Mutating an antibody Fv against the phage exclusion lipoprotein Cor

The target is Cor from Erwinia rhapontici: MEILRKSLLILVVVSSASCVTNTPPICHNTAHLSRGDYDIPIFDIRQGVNDKEYRSGSVFGYEWVKRGSFTYTGECDKLAYKVTQ

The starting Fv, with its heavy chain (HC) and light chain (LC) variable domains: VH: EVQLQESGPSLVKPSQTLSLTCSVTGDSVSSRLWSWIRKFPGNKLEYMGYILSRGFIFYHPSLKSRISITRDTSKNQYYLQLNSVTTEDTATYYCARSILDYWGQGTSVTVSS VL: DIVLTQSPATLSVTPGDSVSLSCRASQSVSNNLHWYQQKSHESPRLLIKYATHLQSGIPSRFSGSGSGTDFTLSINSVETEDFGMYFCQQDDTEPYTFGGGTKLEIK

Predicted complex (target, then binder):
């Protein structure tokens, strides 16, 4: 089982038995990384310990990423407020 | 490349319904926030509303009783419907993506008898 | 509704001048303030997002500053293609609103 890890020069790592879905993203966030701004597709939202977390594709490799890792979250935050406390 | 194109009538009579289509290429109408904006004579811009995933929709309160924004993911289009128009609805109408980083070319709509 | 007040309404300059355009919000919009340019017979174009971040493809002579209620768009050494309308827009609080615009024109 491989889970893609957040990194500045991330290589997408596809694990074996896939729970990867063809479900389209529900919104996009922006992450400012060493190579510039990245348009990050978001597939789901959950309540983390300290803040919302986004199921993030692209360079984040379909991992749960904390809201603070993004530069711009305004679009996705509209959906996030519905995620229960 | 992302492109948006508005289409619909350029002339609508008072009390009728204005219906516009935004055709999107290079991106998915199901995966982002998509907006309708209008520009009145005199350069006044109004943000009319947006549609987002999971049935999330916003309408400007002044339009809420007569506006509808919908989409068709199979055609990759989204739509504006504005009921009971008056001459005050005469404007150029734009569709736009997300933080308005891509705009259509705009379509001029005149409401006149 | 959050009112965005842009000043001046018109700014007449000679190419090569450096200028600043103001946008003031009636209440805090945090950094959820964006700047657009619209030339005659064209659609608006995003210049600056989230108050300070230059949009990809926009010349570096454009810059944005501010947060909360006071925002500035600066153009260092205006070029002839820069003349037109400039709008600020907030997406912090619904309904989202635009400023009344600043017209940048040749002197």
């Amino acid at each position: 089982m491989e889970i893609l890890r957040k990194s500045l020069l991330i290589l997408v790592v596809v694990s074996s038995a896939s729970c990867v879905t063809n479900t389209p993203p529900i919104c996009h966030n922006t992450a400012h990384l060493s190579r510039g701004d990245y348009d990050i597709p978001i597939f789901d939202i959950r309540q983390g310990v300290n803040d919302k977390e986004y199921r993030s594709g692209s360079v984040f490799g379909y991992e749960w990423v904390k809201r603070g890792s993004f530069t711009y979250t305004g679009e996705c935050d509209k959906l996030a407020y519905k995620v229960t406390q | 490349e992302v492109q948006l194109q508005e289409s619909g009538p350029s002339l609508v009579k008072p009390s009728q319904t204005l219906s516009l289509t935004c055709s999107v290429t290079g991106d998915s109408v199901s995966s982002r926030l998509w907006s309708w904006i209008r520009k009145f004579p005199g350069n006044k811009l109004e943000y009319m509303g947006y549609i987002l995933s999971r049935g999330f929709i916003f309408y400007h309160p002044s339009l809420k009783s007569r506006i509808s924004i919908t989409r068709d993911t199979s055609k990759n289009q989204y739509y504006l419907q504005l009921n009971s128009v008056t001459t005050e609805d005469t404007a150029t109408y734009y569709c736009a993506r997300s933080i308005l980083d891509y705009w259509g070319q705009g379509t001029s709509v005149t409401v006149s008898s | 509704d959050i009112v965005l007040t842009q000043s001046p309404a018109t700014l007449s300059v000679t190419p090569g001048d450096s200028v600043s355009l103001s946008c003031r919000a009636s209440q805090s919009v945090s950094n959820n303030l964006h700047w657009y340019q619209q030339k005659s017979h064209e659609s608006p174009r995003l210049l600056i997002k989230y108050a300070t971040h230059l949009q990809s493809g926009i010349p570096s002579r454009f810059s944005g500053s501010g947060s909360g209620t006071d925002f500035t768009l600066s153009i260092n050494s205006v070029e002839t293609e820069d003349f037109g309308m400039y709008f600020c827009q907030q997406d912090d609080t619904e309904p989202y609103t635009f400023g009344g615009g600043t017209k940048l024109e040749i002197k």

The site on Cor includes strand residues I26, C27, H28, D37 and D39, loop residues P25, T71 and Y72, and a helical stretch presenting E75, K78, L79, K82 and V83. At the start, the HC faces P25 through H28, D39 and the helix, while the LC reaches D37, Y72 and K78. All structures and binding outcomes here are computed, not measured.

Binder residues carry an HC or LC label, and unlabelled residues belong to Cor. Numbering runs sequentially along each chain and follows no antibody scheme. Each trial mutates the running best and is compared with it.

Trial 1 makes LC Y96D in CDR-L3, where the tyrosine hydrogen-bonds to K78. The variant ranks worse. The aspartate forms a salt bridge with K78, but the pose shifts, HC S31 loses its hydrogen bonds to P25 and H28, and HC R54 parts from D44. These losses seem to outweigh the new charge pair and other gains at T73 and K82.

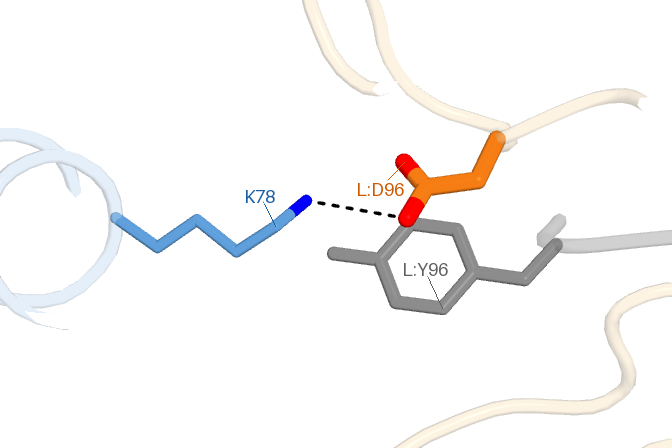
LC Y96D beside K78, with the old side chain gray, the new one orange and target residues blue. The close-ups each come from a single predicted structure, whose polar contacts are dashed; only those that persist from model to model count as bonds in the text.

Trial 2 combines HC S98A in CDR-H3 with LC Y50F in CDR-L2. The serine only grazes E75, and the tyrosine rests against Y72. Computed binding is essentially unchanged, so the starting design stays. Both replacements make the same contacts as before, suggesting that neither hydroxyl contributes much at this stage.

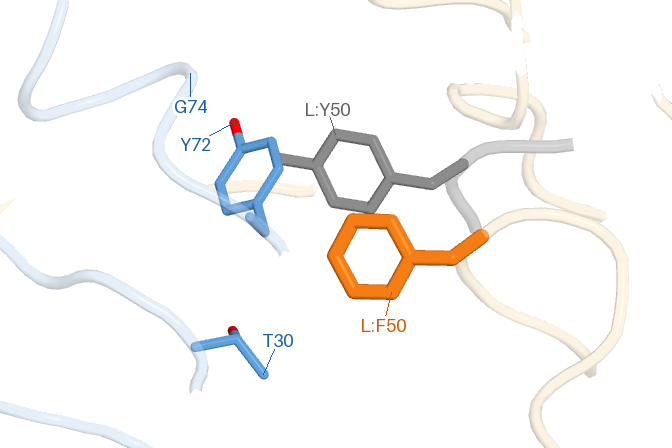
LC Y50F with Cor residues T30, Y72 and G74.

Trial 3 pairs HC R54L in CDR-H2 with LC Y50V. The arginine forms a salt bridge with D44, while the tyrosine lies against Y72. Computed binding goes up, and both mutations enter the running best. The leucine touches L8 and the valine keeps the Y72 contact, although HC F56 leaves K78. An exposed salt bridge can be worth little once the cost of shedding water is paid, so a nonpolar contact may serve better. Neither mutation can be credited alone.

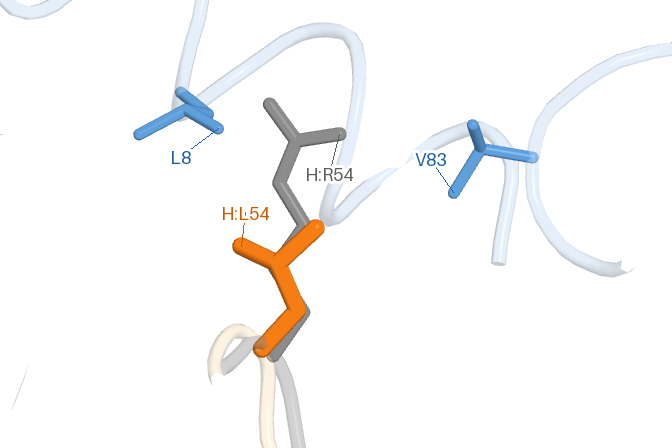
HC R54L with L8 and V83, the old binder superimposed on the new pose.

Trial 4 tests HC S53I in CDR-H2. The serine sits against I26 and hydrogen-bonds to its backbone. The variant ranks about the same and is not kept. Isoleucine gives up that bond but packs against I26 and C27. Elsewhere, new contacts form with K78 and K82, while HC S31 loses P25 and LC Y96 loses its bond to K78. The gains and losses appear to cancel.

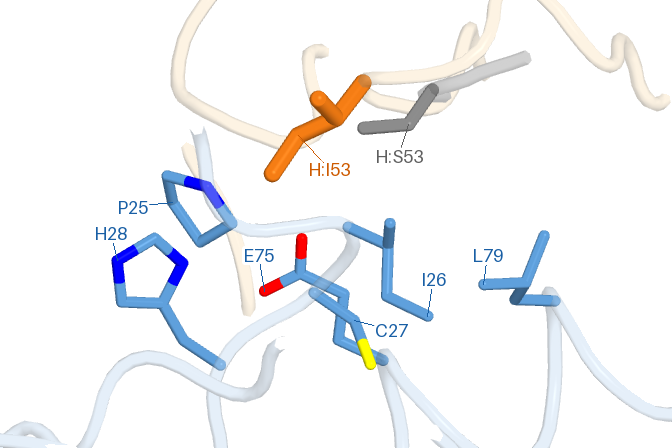
HC S53I among P25, I26, C27, H28, E75 and L79.

Trial 5 introduces LC H53Q in CDR-L2, where the histidine touches T71 in the running best. The mutation is expected to enhance affinity and is carried forward. Glutamine keeps the contact and adds a hydrogen bond to the T71 backbone, perhaps because its flexible amide reaches where the ring cannot. LC E94 also gains a salt bridge with K82, and HC S53 meets L79.

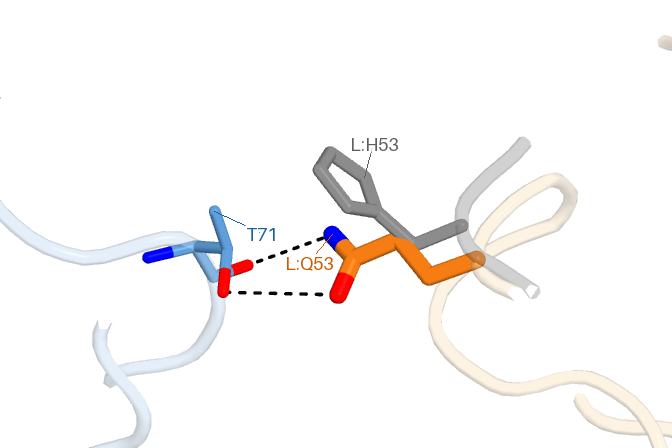
LC H53Q next to T71.

Trial 6 changes two CDR-H2 residues, with HC L54Y and HC F56I. The leucine now lies against L79, and the phenylalanine spans L79, K82 and V83. The pair is computed to be unfavorable. The tyrosine contacts I26 instead of L79, and the isoleucine misses V83. The bond from LC Q53 to T71 and the salt bridge from LC E94 to K82 also disappear. Poorer coverage of the helix is a plausible cause, though the two effects are not separated.

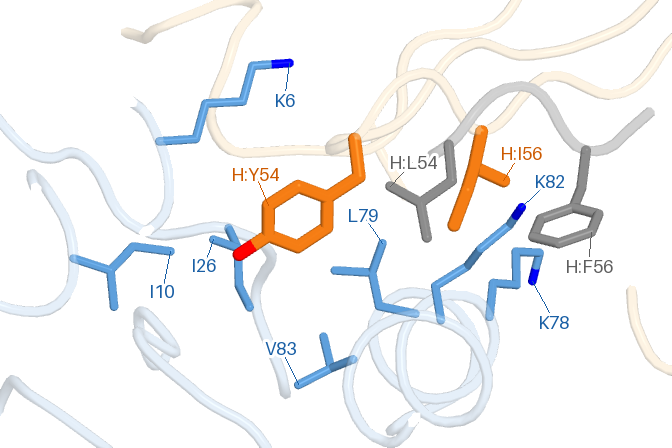
HC L54Y and HC F56I with K6, I10, I26, K78, L79, K82 and V83.

Trial 7 joins HC S53L with HC I99Y in CDR-H3. The serine bonds to the I26 backbone and touches I26 and L79, while the isoleucine leans on Y72. The variant ranks far worse. It cannot be placed reliably on Cor, so there are no new contacts to read. Both side chains grow, and crowding at either position is possible.

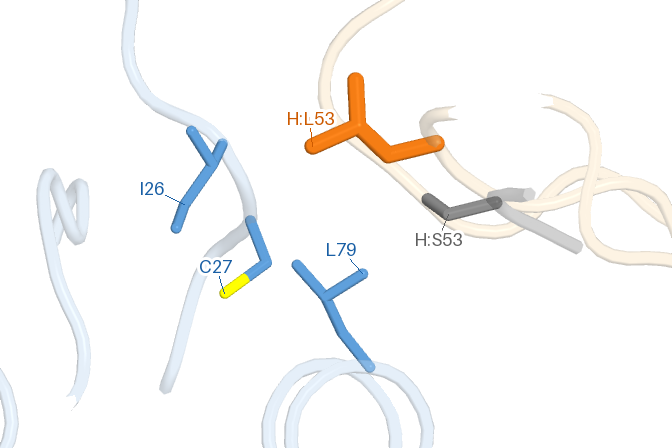
HC S53L with I26, C27 and L79.

Trial 8 makes HC F56V alone, replacing the ring that covers L79, K82 and V83. Computed binding goes down. Valine still meets L79 and K82 but falls short of V83, and the LC E94 salt bridge is lost. Isoleucine shows the same pattern in trial 6, which suggests that a broad aromatic side chain covers this helix better than a compact, branched one.

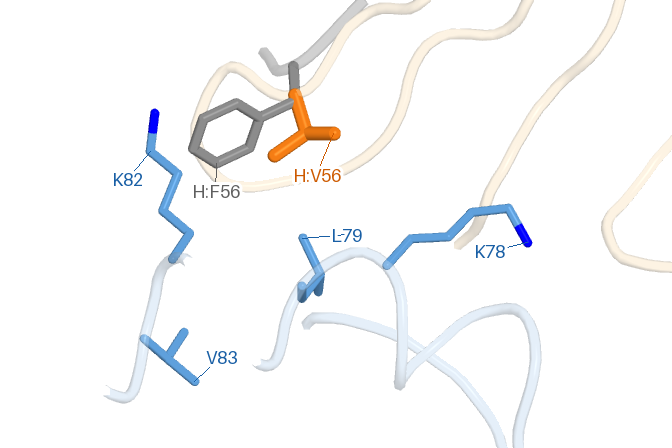
HC F56V with K78, L79, K82 and V83.

Trial 9 tries HC S98K, at a serine that now hydrogen-bonds to E75. The mutation is expected to reduce affinity greatly, and no dependable pose emerges. Lysine might seem a natural partner for glutamate, but it needs room. Since alanine is tolerated in trial 2, size is a likelier problem than the missing hydroxyl.

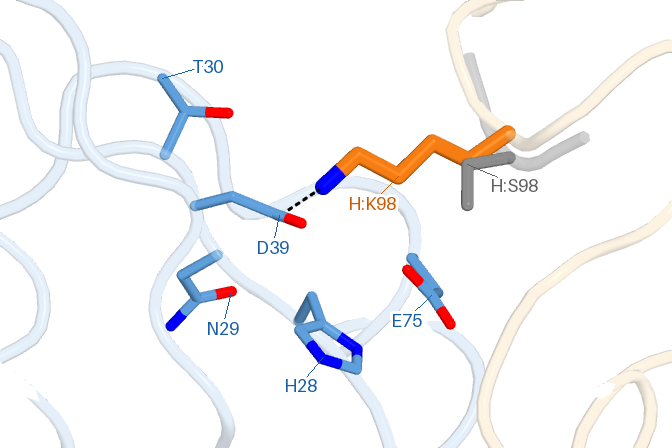
HC S98K among H28, N29, T30, D39 and E75.

Trial 10 combines HC S31Y in CDR-H1 with HC Y50N in CDR-H2. The serine touches P25, hydrogen-bonds to that residue's backbone and uses its own backbone to bond to H28. The tyrosine lies against K78. Computed binding goes down sharply. HC Y31 packs against P24 and P25 without the bond to P25, and HC N50 finds no consistent partner. HC R32 also loses its bond to H28, and LC K49 its salt bridge with D37. Either mutation could be unsettling this wider polar network.

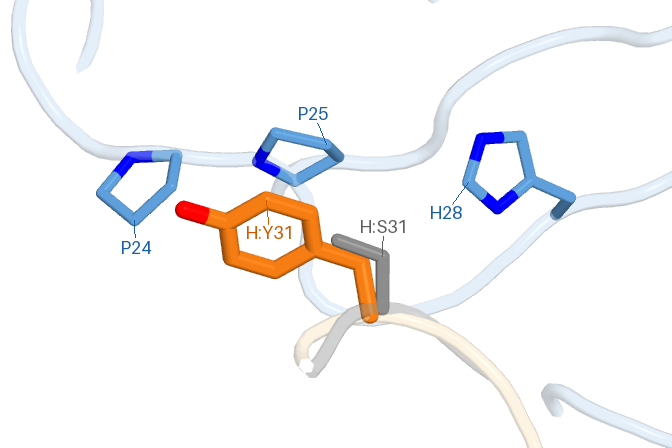
HC S31Y with P24, P25 and H28, the old binder superimposed on the new pose.

Trial 11 makes HC R97K in CDR-H3, where the arginine only brushes D39. The variant ranks far worse, and its placement is uncertain. The charge is preserved, and the target contacts do not explain the result. Arginine may help shape the loop through bonds that lysine cannot reproduce.

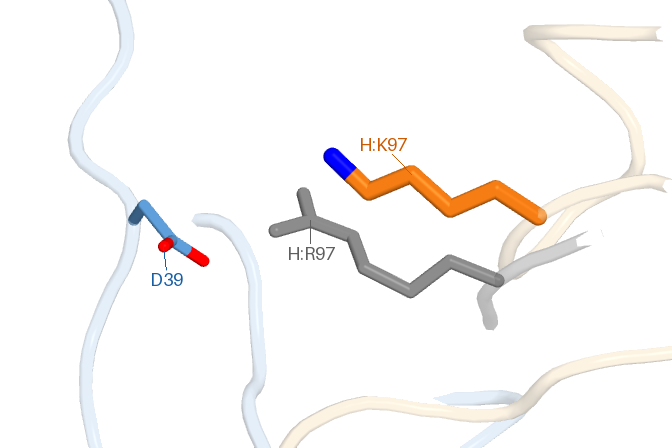
HC R97K near D39.

Trial 12 uses HC S53G to remove the side chain that bonds to the I26 backbone and touches I26 and L79. The change is computed to be unfavorable. Glycine scarcely reaches either residue, and HC L52, HC L54 and LC E94 lose contacts with the helix. Isoleucine also lacks the hydroxyl yet is neutral in trial 4, so lost packing or a more flexible loop is the likelier cause.

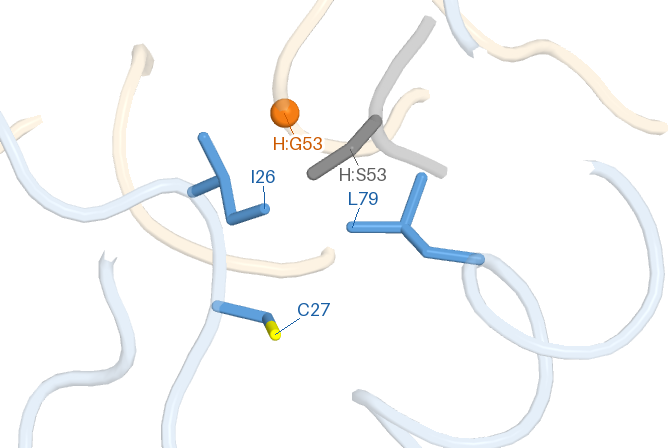
HC S53G with I26, C27 and L79.

Trial 13 pairs HC L52E in CDR-H2 with LC Y96L. The leucine nestles against K78 and L79, and the tyrosine both touches and hydrogen-bonds to K78. Computed binding goes down steeply, leaving no trustworthy pose. Placing a charge against L79 and the hydrocarbon stem of K78 may be costly, as may removing the tyrosine's bond.

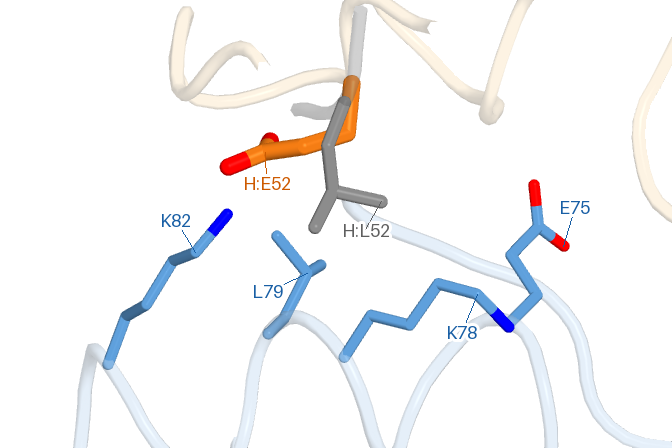
HC L52E with E75, K78, L79 and K82.

Trial 14 introduces HC L33N in CDR-H1. The leucine packs against E75 and K78, and its backbone bonds to E75. This is computed to be highly unfavorable, and the complex cannot be modelled with confidence. Asparagine is similar in size but polar, so the position probably needs nonpolar packing, even beside two charged residues.

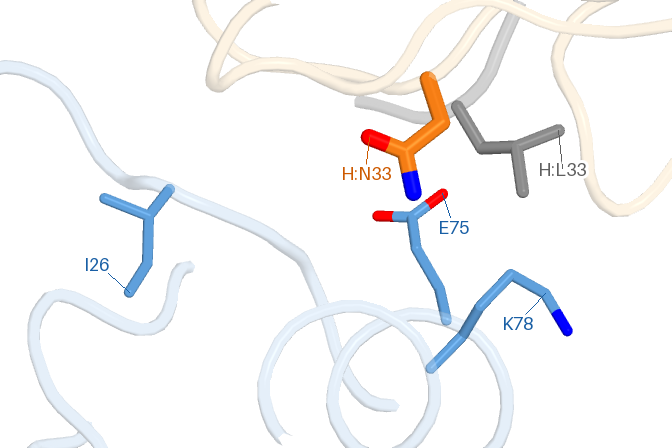
HC L33N with I26, E75 and K78, the variant superimposed on the earlier design's pose.

Trial 15 tests HC Y50R, replacing the ring that lies against K78. The variant ranks far worse and has no reliable placement. Repulsion from the lysine is a reasonable guess. Asparagine here is also part of a much poorer variant, so losing the ring may matter in itself.

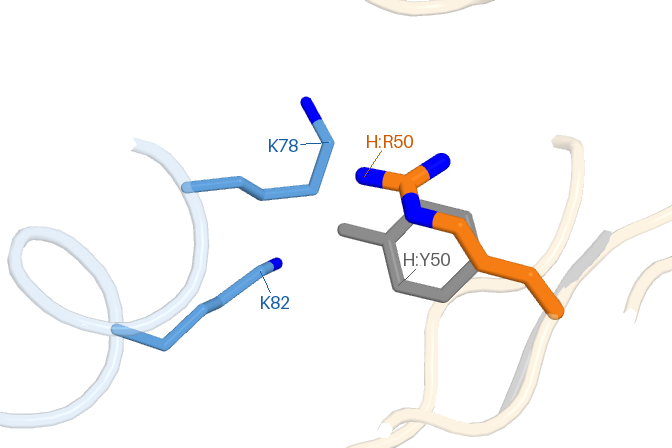
HC Y50R with K78 and K82, the variant superimposed on the earlier design's pose.

Trial 16 combines HC S31L with HC I99S. The serine engages P25 and H28, and the isoleucine contacts Y72. Together the mutations are expected to reduce affinity by a wide margin, and the pose is too uncertain to interpret. Leucine cannot make the hydroxyl's bond to P25, and serine offers Y72 little nonpolar surface, so either could be responsible.

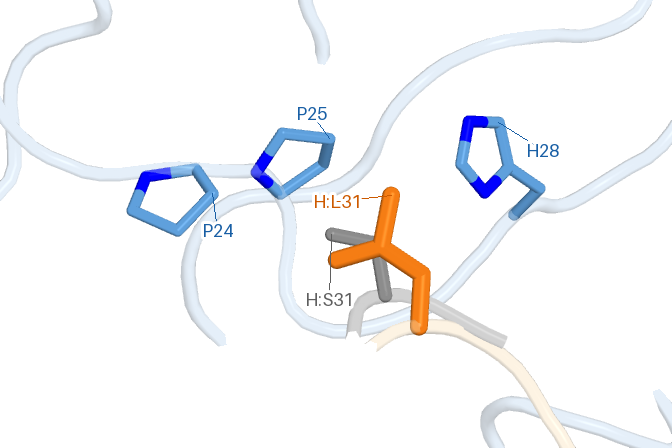
HC S31L with P24, P25 and H28.

Trial 17 makes HC R32Y in CDR-H1 along with LC Y96S. The arginine lies against H28, hydrogen-bonds to it and forms a salt bridge with D39, while the tyrosine holds K78. Computed binding goes far down, with no credible pose. The likely costs are the lost charge opposite D39 and the shorter reach toward K78, in unknown shares.

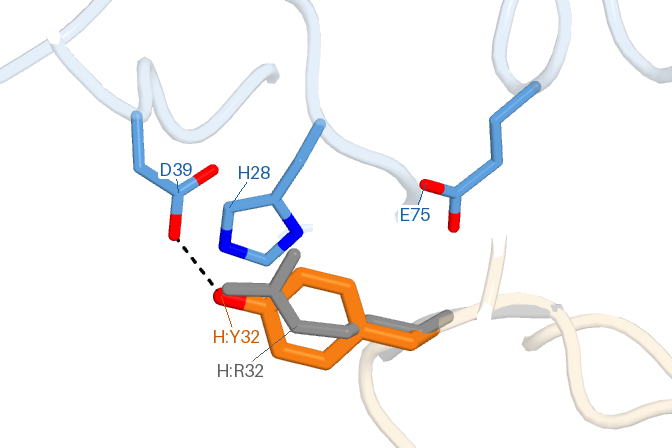
HC R32Y with H28, D39 and E75.

Trial 18 places HC S53D at the serine that bonds to the I26 backbone and touches I26 and L79. The variant ranks far worse. Aspartate makes only glancing contact with P25, I26 and L79. The hydrogen bonds to the P25 and T71 backbones vanish, as does the contact between HC F56 and V83. A carboxylate is probably ill suited to a spot bordered by nonpolar side chains, and it cannot donate a hydrogen bond as serine can.

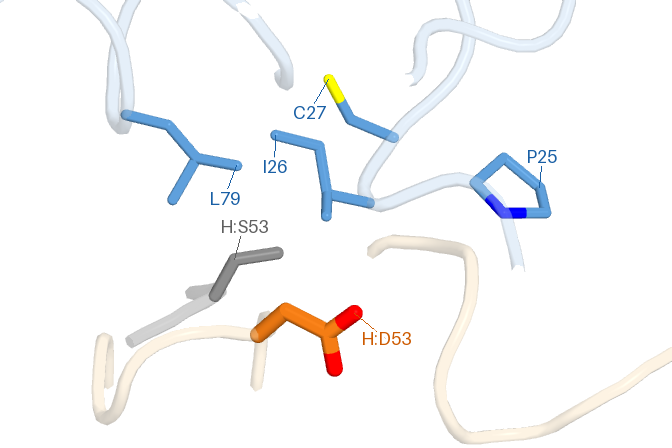
HC S53D with P25, I26, C27 and L79.

The overall best is the design from trial 5, carrying HC R54L, LC Y50V and LC H53Q. It ranks far better than the start, and its interface is predicted with confidence.

Its sequence is: VH: EVQLQESGPSLVKPSQTLSLTCSVTGDSVSSRLWSWIRKFPGNKLEYMGYILSLGFIFYHPSLKSRISITRDTSKNQYYLQLNSVTTEDTATYYCARSILDYWGQGTSVTVSS VL: DIVLTQSPATLSVTPGDSVSLSCRASQSVSNNLHWYQQKSHESPRLLIKVATQLQSGIPSRFSGSGSGTDFTLSINSVETEDFGMYFCQQDDTEPYTFGGGTKLEIK

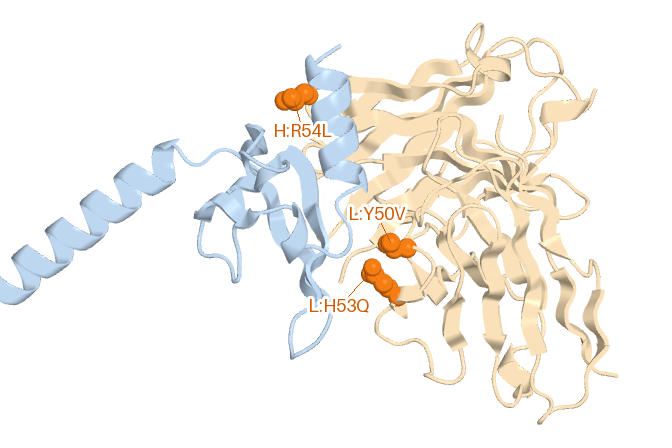
The whole final complex, with Cor pale blue, the binder pale orange and the side chains that differ from the start as orange spheres.

The predictions favor a binder that covers Cor's helix with nonpolar and aromatic side chains: leucines at HC 33, HC 52 and HC 54, tyrosine at HC 50 and phenylalanine at HC 56. Polar partners complete that surface, with LC Y96 bonding to K78, LC E94 pairing with K82 and the small HC S98 meeting E75. Along P25 to H28, they favor the hydrogen bonds of HC S31 and HC S53, although isoleucine is tolerated at the latter. The acidic D39 and D37 are met by HC R32 and LC K49. At the T71 and Y72 loop, the preferred arrangement is glutamine at LC 53 to reach the backbone, with nonpolar packing from HC I99 and LC V50.

The predictions argue against shrinking HC F56, making HC L33 polar, putting glycine or aspartate at HC 53, and swapping HC R97 for lysine despite its slight contact. They also disfavor a long positive side chain at HC 50 or HC 98, and an acid in place of LC Y96. On this surface, a nearby opposite charge is not enough to make a charged mutation favorable.